A phenylalanine on a helix of the target is the landmark of this site, with a second phenylalanine, an arginine and several polar loops around it. The target is a YqgE/AlgH family protein from unclassified Gammaproteobacteria, and the sequence may cover just one domain.

Target sequence: MFNKKYILSFIVLLLHSLGFSNEIEVGSLLYSSDLLNNTQLEKTILLVIYYEDDGCITLAINRPTNVTLNEFLLANSEYEDKNIFFGGTDDSSNVLALIESSNITISQSEPIFENLYLISSIDLIDYVEEEINDMRLFSGYFSWDINKINEDLDLGLWNISHYNSEVLFSNNPLQLWFEFYSEK

Starting minibinder, 91 residues: DDDDYYNLVFLLRIDFPEGDAVFISVYRVGDGWDVAANFEFIDGTSEERKEKFEENKDKIKEKLEELQEENPDIDVDELMDKVEEFAEENL

Structure prediction before any mutation:
Amino acid sequence: MFNKKYILSFIVLLLHSLGFSNEIEVGSLLYSSDLLNNTQLEKTILLVIYYEDDGCITLAINRPTNVTLNEFLLANSEYEDKNIFFGGTDDSSNVLALIESSNITISQSEPIFENLYLISSIDLIDYVEEEINDMRLFSGYFSWDINKINEDLDLGLWNISHYNSEVLFSNNPLQLWFEFYSEK
Amino acid sequence: DDDDYYNLVFLLRIDFPEGDAVFISVYRVGDGWDVAANFEFIDGTSEERKEKFEENKDKIKEKLEELQEENPDIDVDELMDKVEEFAEENL
């Protein structure tokens, strides 16, 4: 038989377990809501590449540019003619790569999920010996305070979806945000 | 399609003497524009890097003016003020 004191504690505990998990993980896709209109994140899709107690890092995946790797970094590489995406305002002189590969281990990379790997600087790509099936280049990223991004999730600023390689490597990145909301 | 312009971002690389560079993103915020700057300066003290910025910052302004030609609602002076704040804080 429960005491009245313990009944209230159970109700609070139950509410936490039932409905207030807005947890994201590395590989989550965050679709901006209309609450982010008139901000730099309007109609933006973020891929979570880091999510720990000390912070969160995301890449905007639907913001292509007409700038090639060679034009931006004066790179002379196999990938010099690839266009880069705007990944975010932080560390924008750095170009990151997301690669898809069926290999178990990819040198110079951090596994994100499944066949997706992060190369933290494009300079490292020349040391990758494994076959790369697909690639996308990003100028910079967005850094988040962990409490702030979790608060924003709780407030409904972002709609959470799961990793989808067809989204990440879409040939129509500018339509992705609209396609997501049209299917709702 | 016209929807492509909601996410407009201009990435600029501005070369300074001796291999130094400034990397600038110009992006939409509401009805206006904002800017972020990252400085890749190889050598020098903070004072020397700031002096080099001051001597060469018109190169940045020229690139912003080129953007304004195709995007007339860009306020070049406002964006340059923000770039100068980035330089003061980061050089």

All structures and effects here come from a prediction model rather than measurement, and real binding may differ. Each round makes changes to the baseline, the best design so far.

## Round 1: L8D

Problem: Would L8D be predicted to disrupt binding to the target?

Solution: No, it enhances predicted binding. The binder's loop residue Leu8 only grazes target Arg63, whereas Asp8 forms a salt bridge with it. Binder Leu11 also gains contact with target Ser139, while the binder's N-terminus loses its contacts with target Lys43 and Phe178. Pairing opposite charges probably outweighs those losses. L8D joins the baseline.

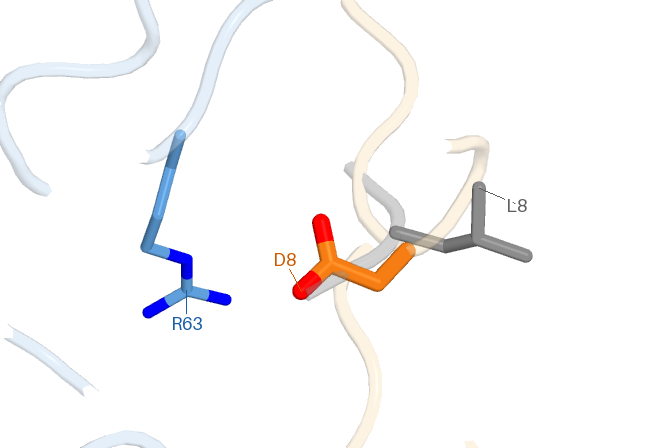
L8D beside target Arg63, with the old side chain gray, the new one orange and target residues blue. In every panel, a dashed line is a polar contact in that particular model; the text goes by what most predictions agree on, which may be fewer bonds.

## Round 2: D1E, D2L and Y6E

Problem: Are D1E, D2L and Y6E together likely to strengthen modelled binding?

Solution: No, they are probably neutral. In the binder's N-terminal loop, position 1 has no lasting contact as either acid. Leu2 finds target Phe178, but Glu6 gives up the contact Tyr6 makes with target Leu174. The hydrophobic gain and loss may cancel, and the baseline stays.

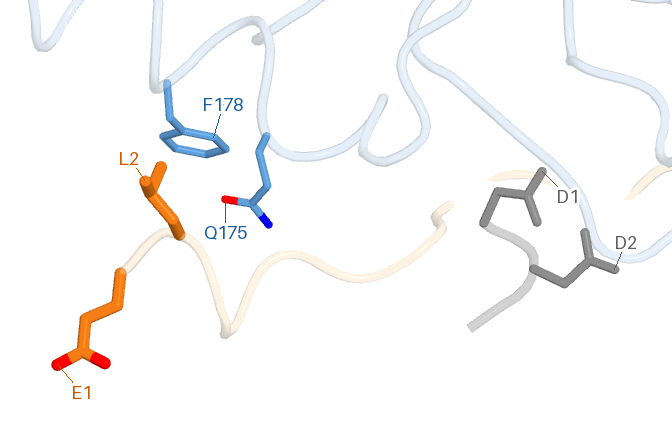
D2L and D1E with target Gln175 and Phe178, the old binder laid onto the new pose.

## Round 3: L11S and E40N

Problem: What happens to predicted affinity when L11S and E40N are introduced?

Solution: It falls sharply, and the model cannot place the binder with confidence. In the baseline, Leu11 on the binder's first strand rests against target Thr65, Phe72 and Ser139, and the binder's loop residue Glu40 hydrogen bonds to target Ser93. Small, polar serine plausibly leaves a hydrophobic patch uncovered, though the two changes are not tested apart. Both are dropped.

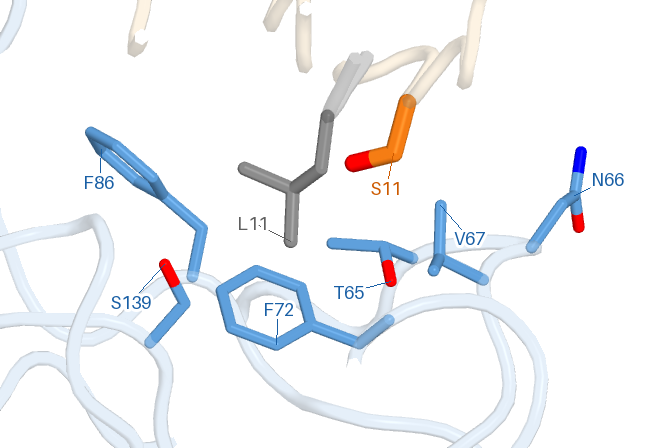
L11S among target Thr65, Asn66, Val67, Phe72, Phe86 and Ser139.

## Round 4: Y6R and A36I

Problem: Is the Y6R and A36I variant predicted to bind more strongly than the baseline?

Solution: No, about equally. Binder Arg6 only brushes target Leu174, where tyrosine packs. On the binder's third strand, Ile36 meets target Thr89 just as alanine does, and binder Ser25 loses target Phe86. The extra hydrophobic bulk finds no new partner, and neither change is kept.

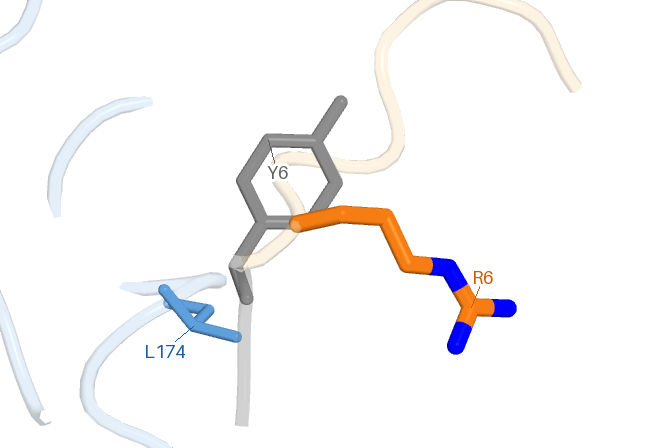
Y6R next to target Leu174.

## Round 5: F23W

Problem: Would F23W be expected to disrupt binding?

Solution: Yes, predicted binding is badly disrupted, with no reliable pose. Phe23, on the binder's second strand, nestles against target Phe72, Leu73 and Ser93. Tryptophan is aromatic too, so the result suggests a close fit that its larger ring system cannot match. Phe23 stays.

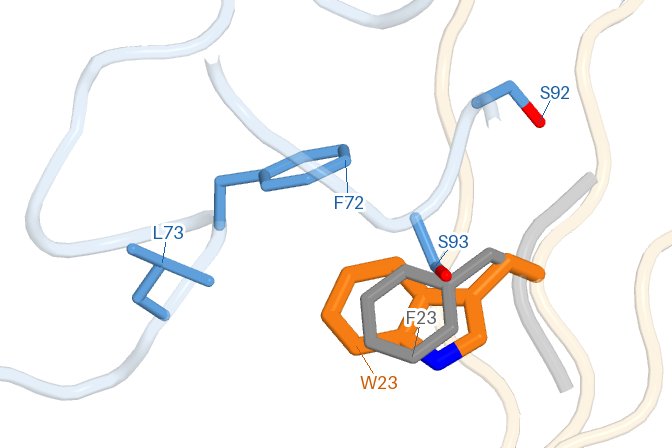
F23W with target Phe72, Leu73, Ser92 and Ser93.

## Round 6: D1N, N7Y and N38D

Problem: Are D1N, N7Y and N38D likely to strengthen binding in the model?

Solution: Yes, likely. Binder position 1 still has no steady partner. The binder's loop residue Asn7 has none either, but Tyr7 lays its ring along target Pro64, Thr65 and Asn66.

On the binder's third strand, Asn38 touches target Asp91 and hydrogen bonds to target Ser92. Asp38 accepts hydrogen bonds from the backbone of target Ser92 and Ser93 and from the Ser93 side chain. Backbone amides and hydroxyls suit a carboxylate, which may offset the like charge of target Asp91 nearby. The credit cannot be divided, and all three changes enter the baseline.

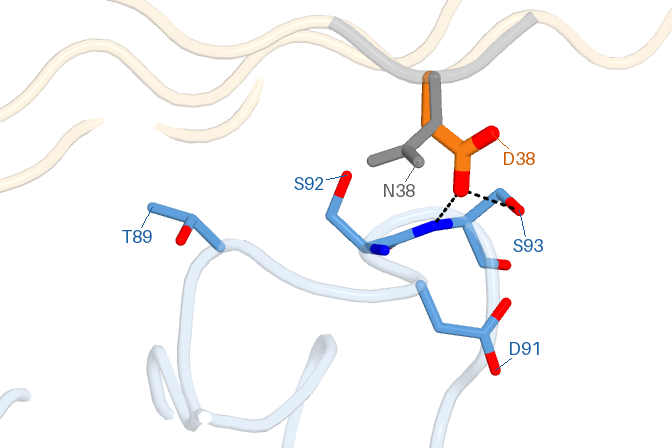
N38D with target Thr89, Asp91, Ser92 and Ser93.

## Round 7: V9L and F23N

Problem: What do V9L and F23N do to computed affinity?

Solution: It drops steeply, and no trustworthy pose emerges. Val9, on the binder's first strand, normally sits against target Phe86, and leucine may crowd it. Asparagine at binder position 23 replaces the ring facing target Phe72 and Leu73 with a small polar amide. Either could be responsible, and both are discarded.

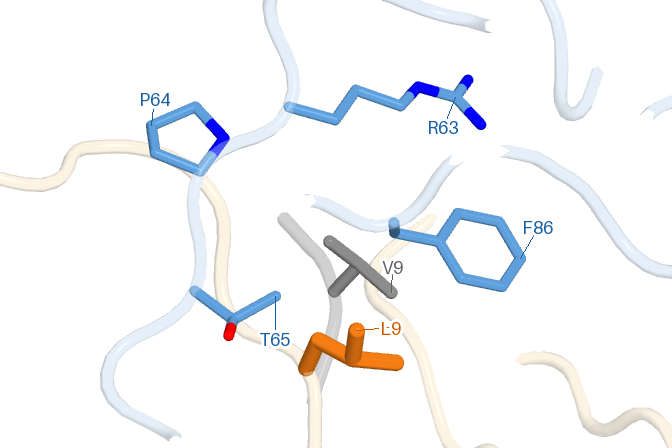
V9L near target Arg63, Pro64, Thr65 and Phe86.

## Round 8: R13N and D38S

Problem: Does the model make the R13N and D38S variant a stronger binder than the baseline?

Solution: No, a much weaker one. On the binder's first strand, Asn13 keeps arginine's hydrogen bond to the backbone of target Phe72 but no longer reaches target Leu74. Binder Ser38 loses aspartate's hydrogen bonds and just skims target Ser92 and Ser93. Binder Val9 gains target Thr65, while binder Phe23 loses target Leu73. Both new side chains seem too short for the old contacts, and neither is kept.

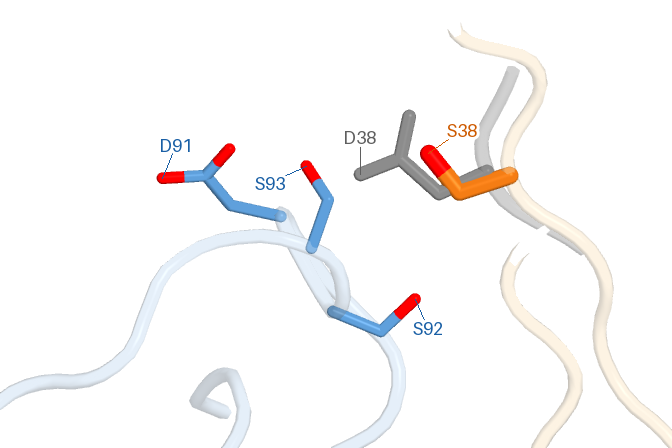
D38S with target Asp91, Ser92 and Ser93.

## Round 9: S25F

Problem: Would S25F disrupt binding in the prediction?

Solution: Yes, severely. Ser25, on the binder's second strand, lies against target Phe86. Phenylalanine touches the same ring, but the binder shifts: its Leu11, Phe23 and Tyr27 lose target Ser139, Leu73 and Thr89, respectively. Pairing two aromatic rings sounds attractive, yet there appears to be room only for a small side chain. Ser25 stays.

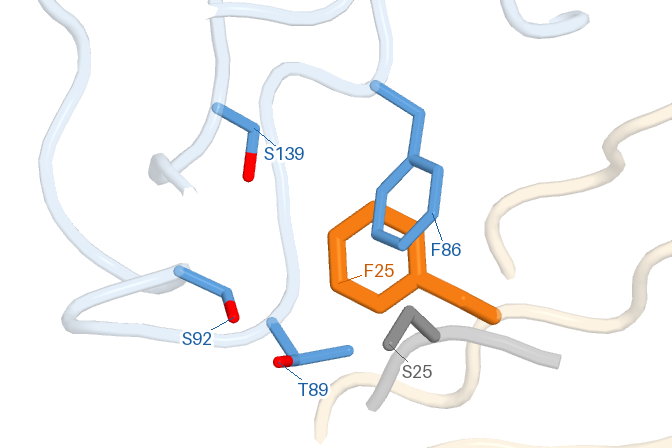
S25F with target Phe86, Thr89, Ser92 and Ser139.

## Round 10: R13M, F23M and A36G

Problem: Are R13M, F23M and A36G expected to strengthen binding?

Solution: No, they probably weaken it greatly. Binder Met13, with no side-chain hydrogen bond donor, loses target Phe72 and Leu74. Binder Met23 keeps target Phe72 but trades Leu73 and Ser93 for Ser92, and binder Gly36 loses target Thr89.

The binder's Asp8 and Val9 gain contacts around target Arg63 and Pro64, but its Leu11, Ser25 and Tyr27 each lose a partner. The damage seems spread across the strands, and the set is dropped.

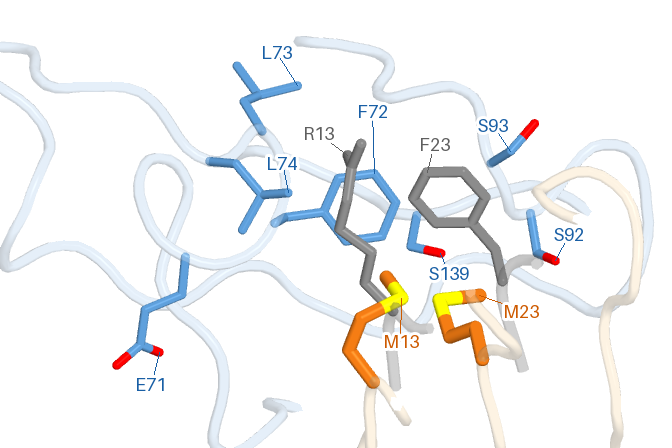
F23M and R13M with target Glu71, Phe72, Leu73, Leu74, Ser92, Ser93 and Ser139.

## Round 11: N56L

Problem: How does predicted affinity respond to N56L?

Solution: It falls a long way. Position 56 is on the binder's first helix and has no steady target contact as either residue. The only interface difference is a lost hydrogen bond between binder Asp38 and the backbone of target Ser92. The contacts do not explain so large a drop, and Asn56 stays.

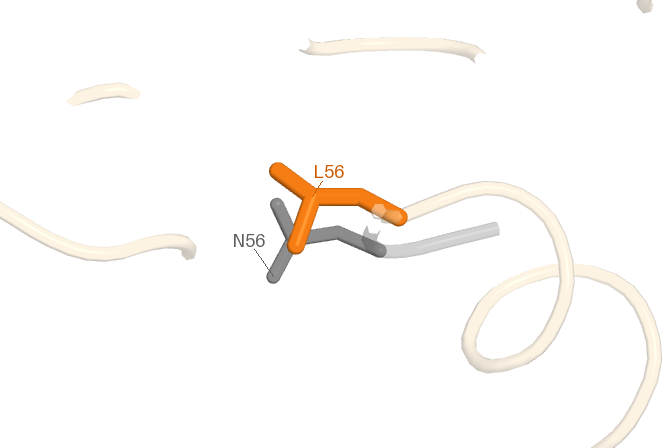
N56L, with no target residue close enough to draw.

## Round 12: L11F, S25D and R28H

Problem: Is the L11F, S25D and R28H variant a stronger predicted binder than the baseline?

Solution: No, it is far weaker. Binder Phe11 keeps leucine's partners and adds target Val67, Ile84 and Phe86. Binder Asp25 still meets target Phe86 and adds a hydrogen bond to target Ser92. On the binder's second strand, His28 loses arginine's faint contact with target Thr39 and Gln40.

The pose moves, however. Although binder Val9 and Tyr27 gain contacts, binder Tyr7 leaves target Thr65 and Asn66, and the salt bridge from binder Asp8 to target Arg63 breaks. Larger central side chains may be levering that loop away. None is kept.

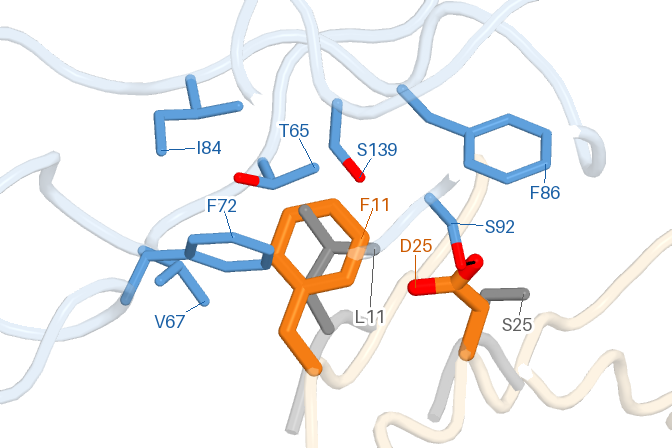
L11F and S25D with target Thr65, Val67, Phe72, Ile84, Phe86, Ser92 and Ser139.

## Round 13: S25L and V29F

Problem: Would S25L and V29F be predicted to disrupt binding?

Solution: Yes, heavily, and the binder's placement becomes uncertain. Both enlarge residues on its second strand, where Ser25 faces target Phe86 and Val29 rests on target Thr39 and Gln40. Crowding at position 25 would echo round 9, though V29F may contribute. The baseline stands.

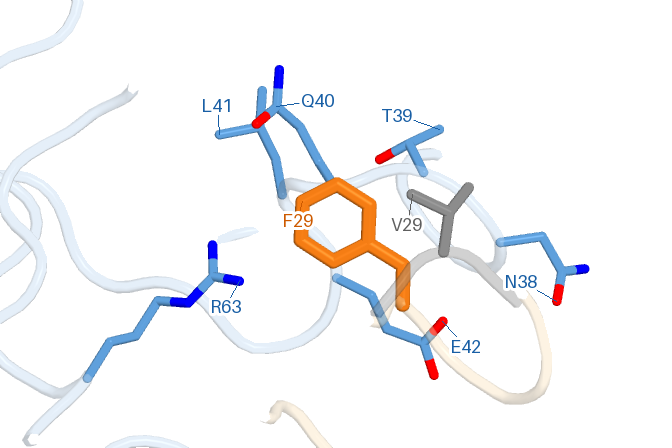
V29F laid onto the earlier design's pose, with target Asn38, Thr39, Gln40, Leu41, Glu42 and Arg63.

## Round 14: E40D

Problem: Is E40D likely to strengthen computed binding?

Solution: No, it is probably neutral. The shorter acid loses the packing and hydrogen bond that binder Glu40 makes with target Ser93, and sits near the like charge of target Asp91. Binder Phe41 now contacts target Ser93, perhaps compensating. The change is not adopted in this round.

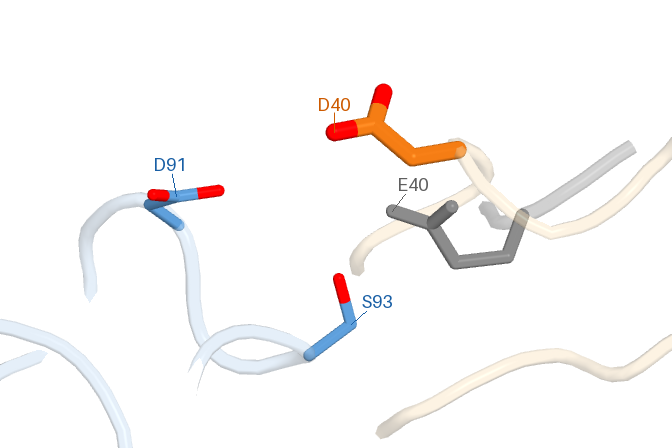
E40D with target Asp91 and Ser93.

## Round 15: L11M, S25L and A36S

Problem: What happens to modelled affinity with L11M, S25L and A36S?

Solution: It plunges, and the model settles on no convincing pose. The changes put flexible methionine where binder Leu11 meets target Phe72, bulk where binder Ser25 meets target Phe86, and a hydroxyl where binder Ala36 meets target Thr89. Given round 9, S25L is a reasonable suspect, but it is not isolated. All are dropped.

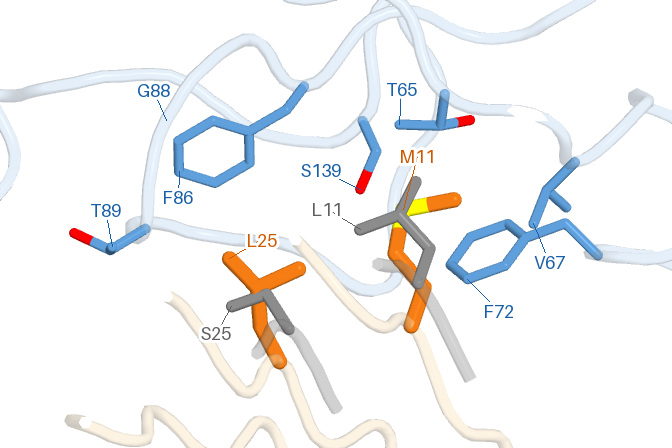
L11M and S25L with target Thr65, Val67, Phe72, Phe86, Gly88, Thr89 and Ser139.

## Round 16: Y7H, D8L and R28K

Problem: Is the Y7H, D8L and R28K variant expected to bind more strongly than the baseline?

Solution: No, far more weakly, and without a dependable pose. Binder Leu8 cannot form the salt bridge to target Arg63, and binder His7 offers a smaller ring to target Pro64, Thr65 and Asn66. Binder Arg28 has little contact to lose. Round 1 points to the missing charge as at least part of the cause. The baseline holds.

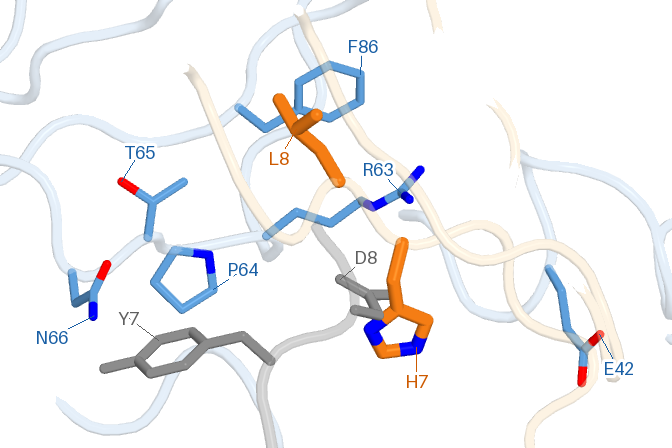
Y7H and D8L laid onto the earlier design's pose, with target Glu42, Arg63, Pro64, Thr65, Asn66 and Phe86.

## Round 17: A36H and E40D

Problem: Would A36H and E40D disrupt predicted binding?

Solution: No, they enhance it. Binder His36 keeps alanine's packing against target Thr89 and adds a hydrogen bond to that residue's backbone. Binder Asp40 again gives up target Ser93 to binder Phe41 and lies near target Asp91, while binder Asp38 gains a hydrogen bond to the side chain of target Ser92.

E40D alone is neutral on this same baseline, so histidine probably makes the difference, at least alongside Asp40. Its ring offers a hydrogen bond that the isoleucine of round 4 cannot. Both changes are carried forward.

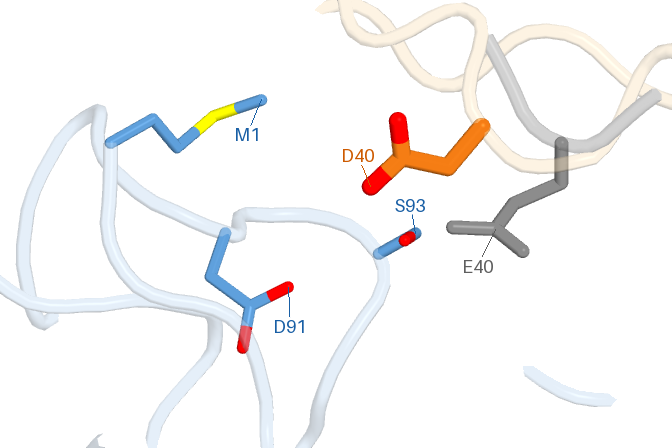
E40D with target Met1, Asp91 and Ser93.

## Round 18: E65D

Problem: Is E65D likely to strengthen binding in the model?

Solution: No, it is probably neutral. Position 65 lies on the binder's first helix, where neither acid makes lasting contact with the target. The charge is preserved and the interface looks the same, so Glu65 stays.

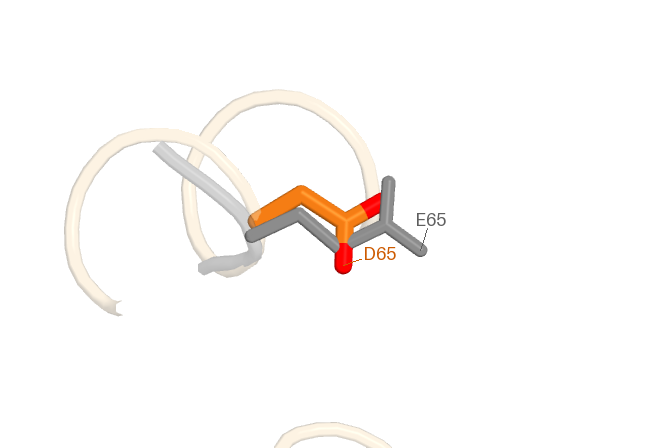
E65D, with no target residue near enough to show.

## What the target wants

The best design comes from round 17 and carries D1N, N7Y, L8D, A36H, N38D and E40D. It is predicted to bind far better than the starting design, with a confidently modelled interface.

Final sequence: NDDDYYYDVFLLRIDFPEGDAVFISVYRVGDGWDVHADFDFIDGTSEERKEKFEENKDKIKEKLEELQEENPDIDVDELMDKVEEFAEENL

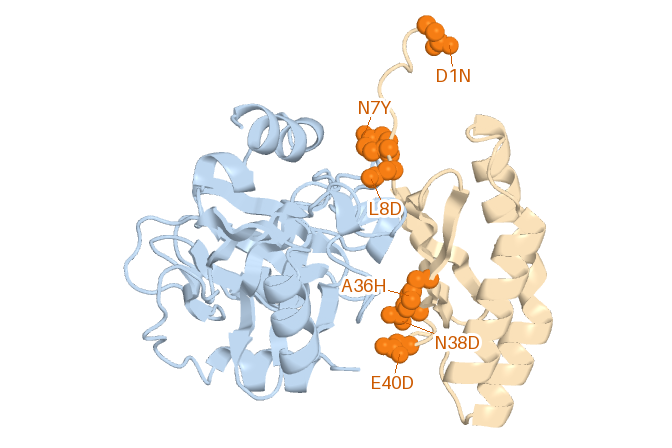
The final complex, with the target pale blue, the binder pale orange and the side chains that differ from the start as orange spheres.

The predictions favor a closely fitted center: binder Leu11 and Phe23 against target Phe72, and binder Val9 and a small Ser25 against target Phe86. Binder Arg13 supplies both a hydrogen bond to the backbone of target Phe72 and the length to reach target Leu74, while binder Tyr27 and Val29 cover target Gln40.

Around that center, they favor an acid at binder position 8 for target Arg63 and a tyrosine at 7 along target Pro64 to Asn66. They also favor a histidine at binder position 36 that can hydrogen bond to target Thr89, and an aspartate at 38 for target Ser92 and Ser93. Support for Tyr7 and Asp38 comes only from combined changes. Binder positions 1, 2, 6, 40 and 65 look more forgiving of the substitutions tried.

The predictions argue against extra bulk at binder positions 23 and 25, against removing the charge at 8, and against leucine at 56, although that last effect is unexplained. Every variant that replaces binder Leu11, Arg13 or Phe23 fares much worse in the model, but only F23W is tested alone. Against this target, new contacts appear to help when the central strands can stay seated.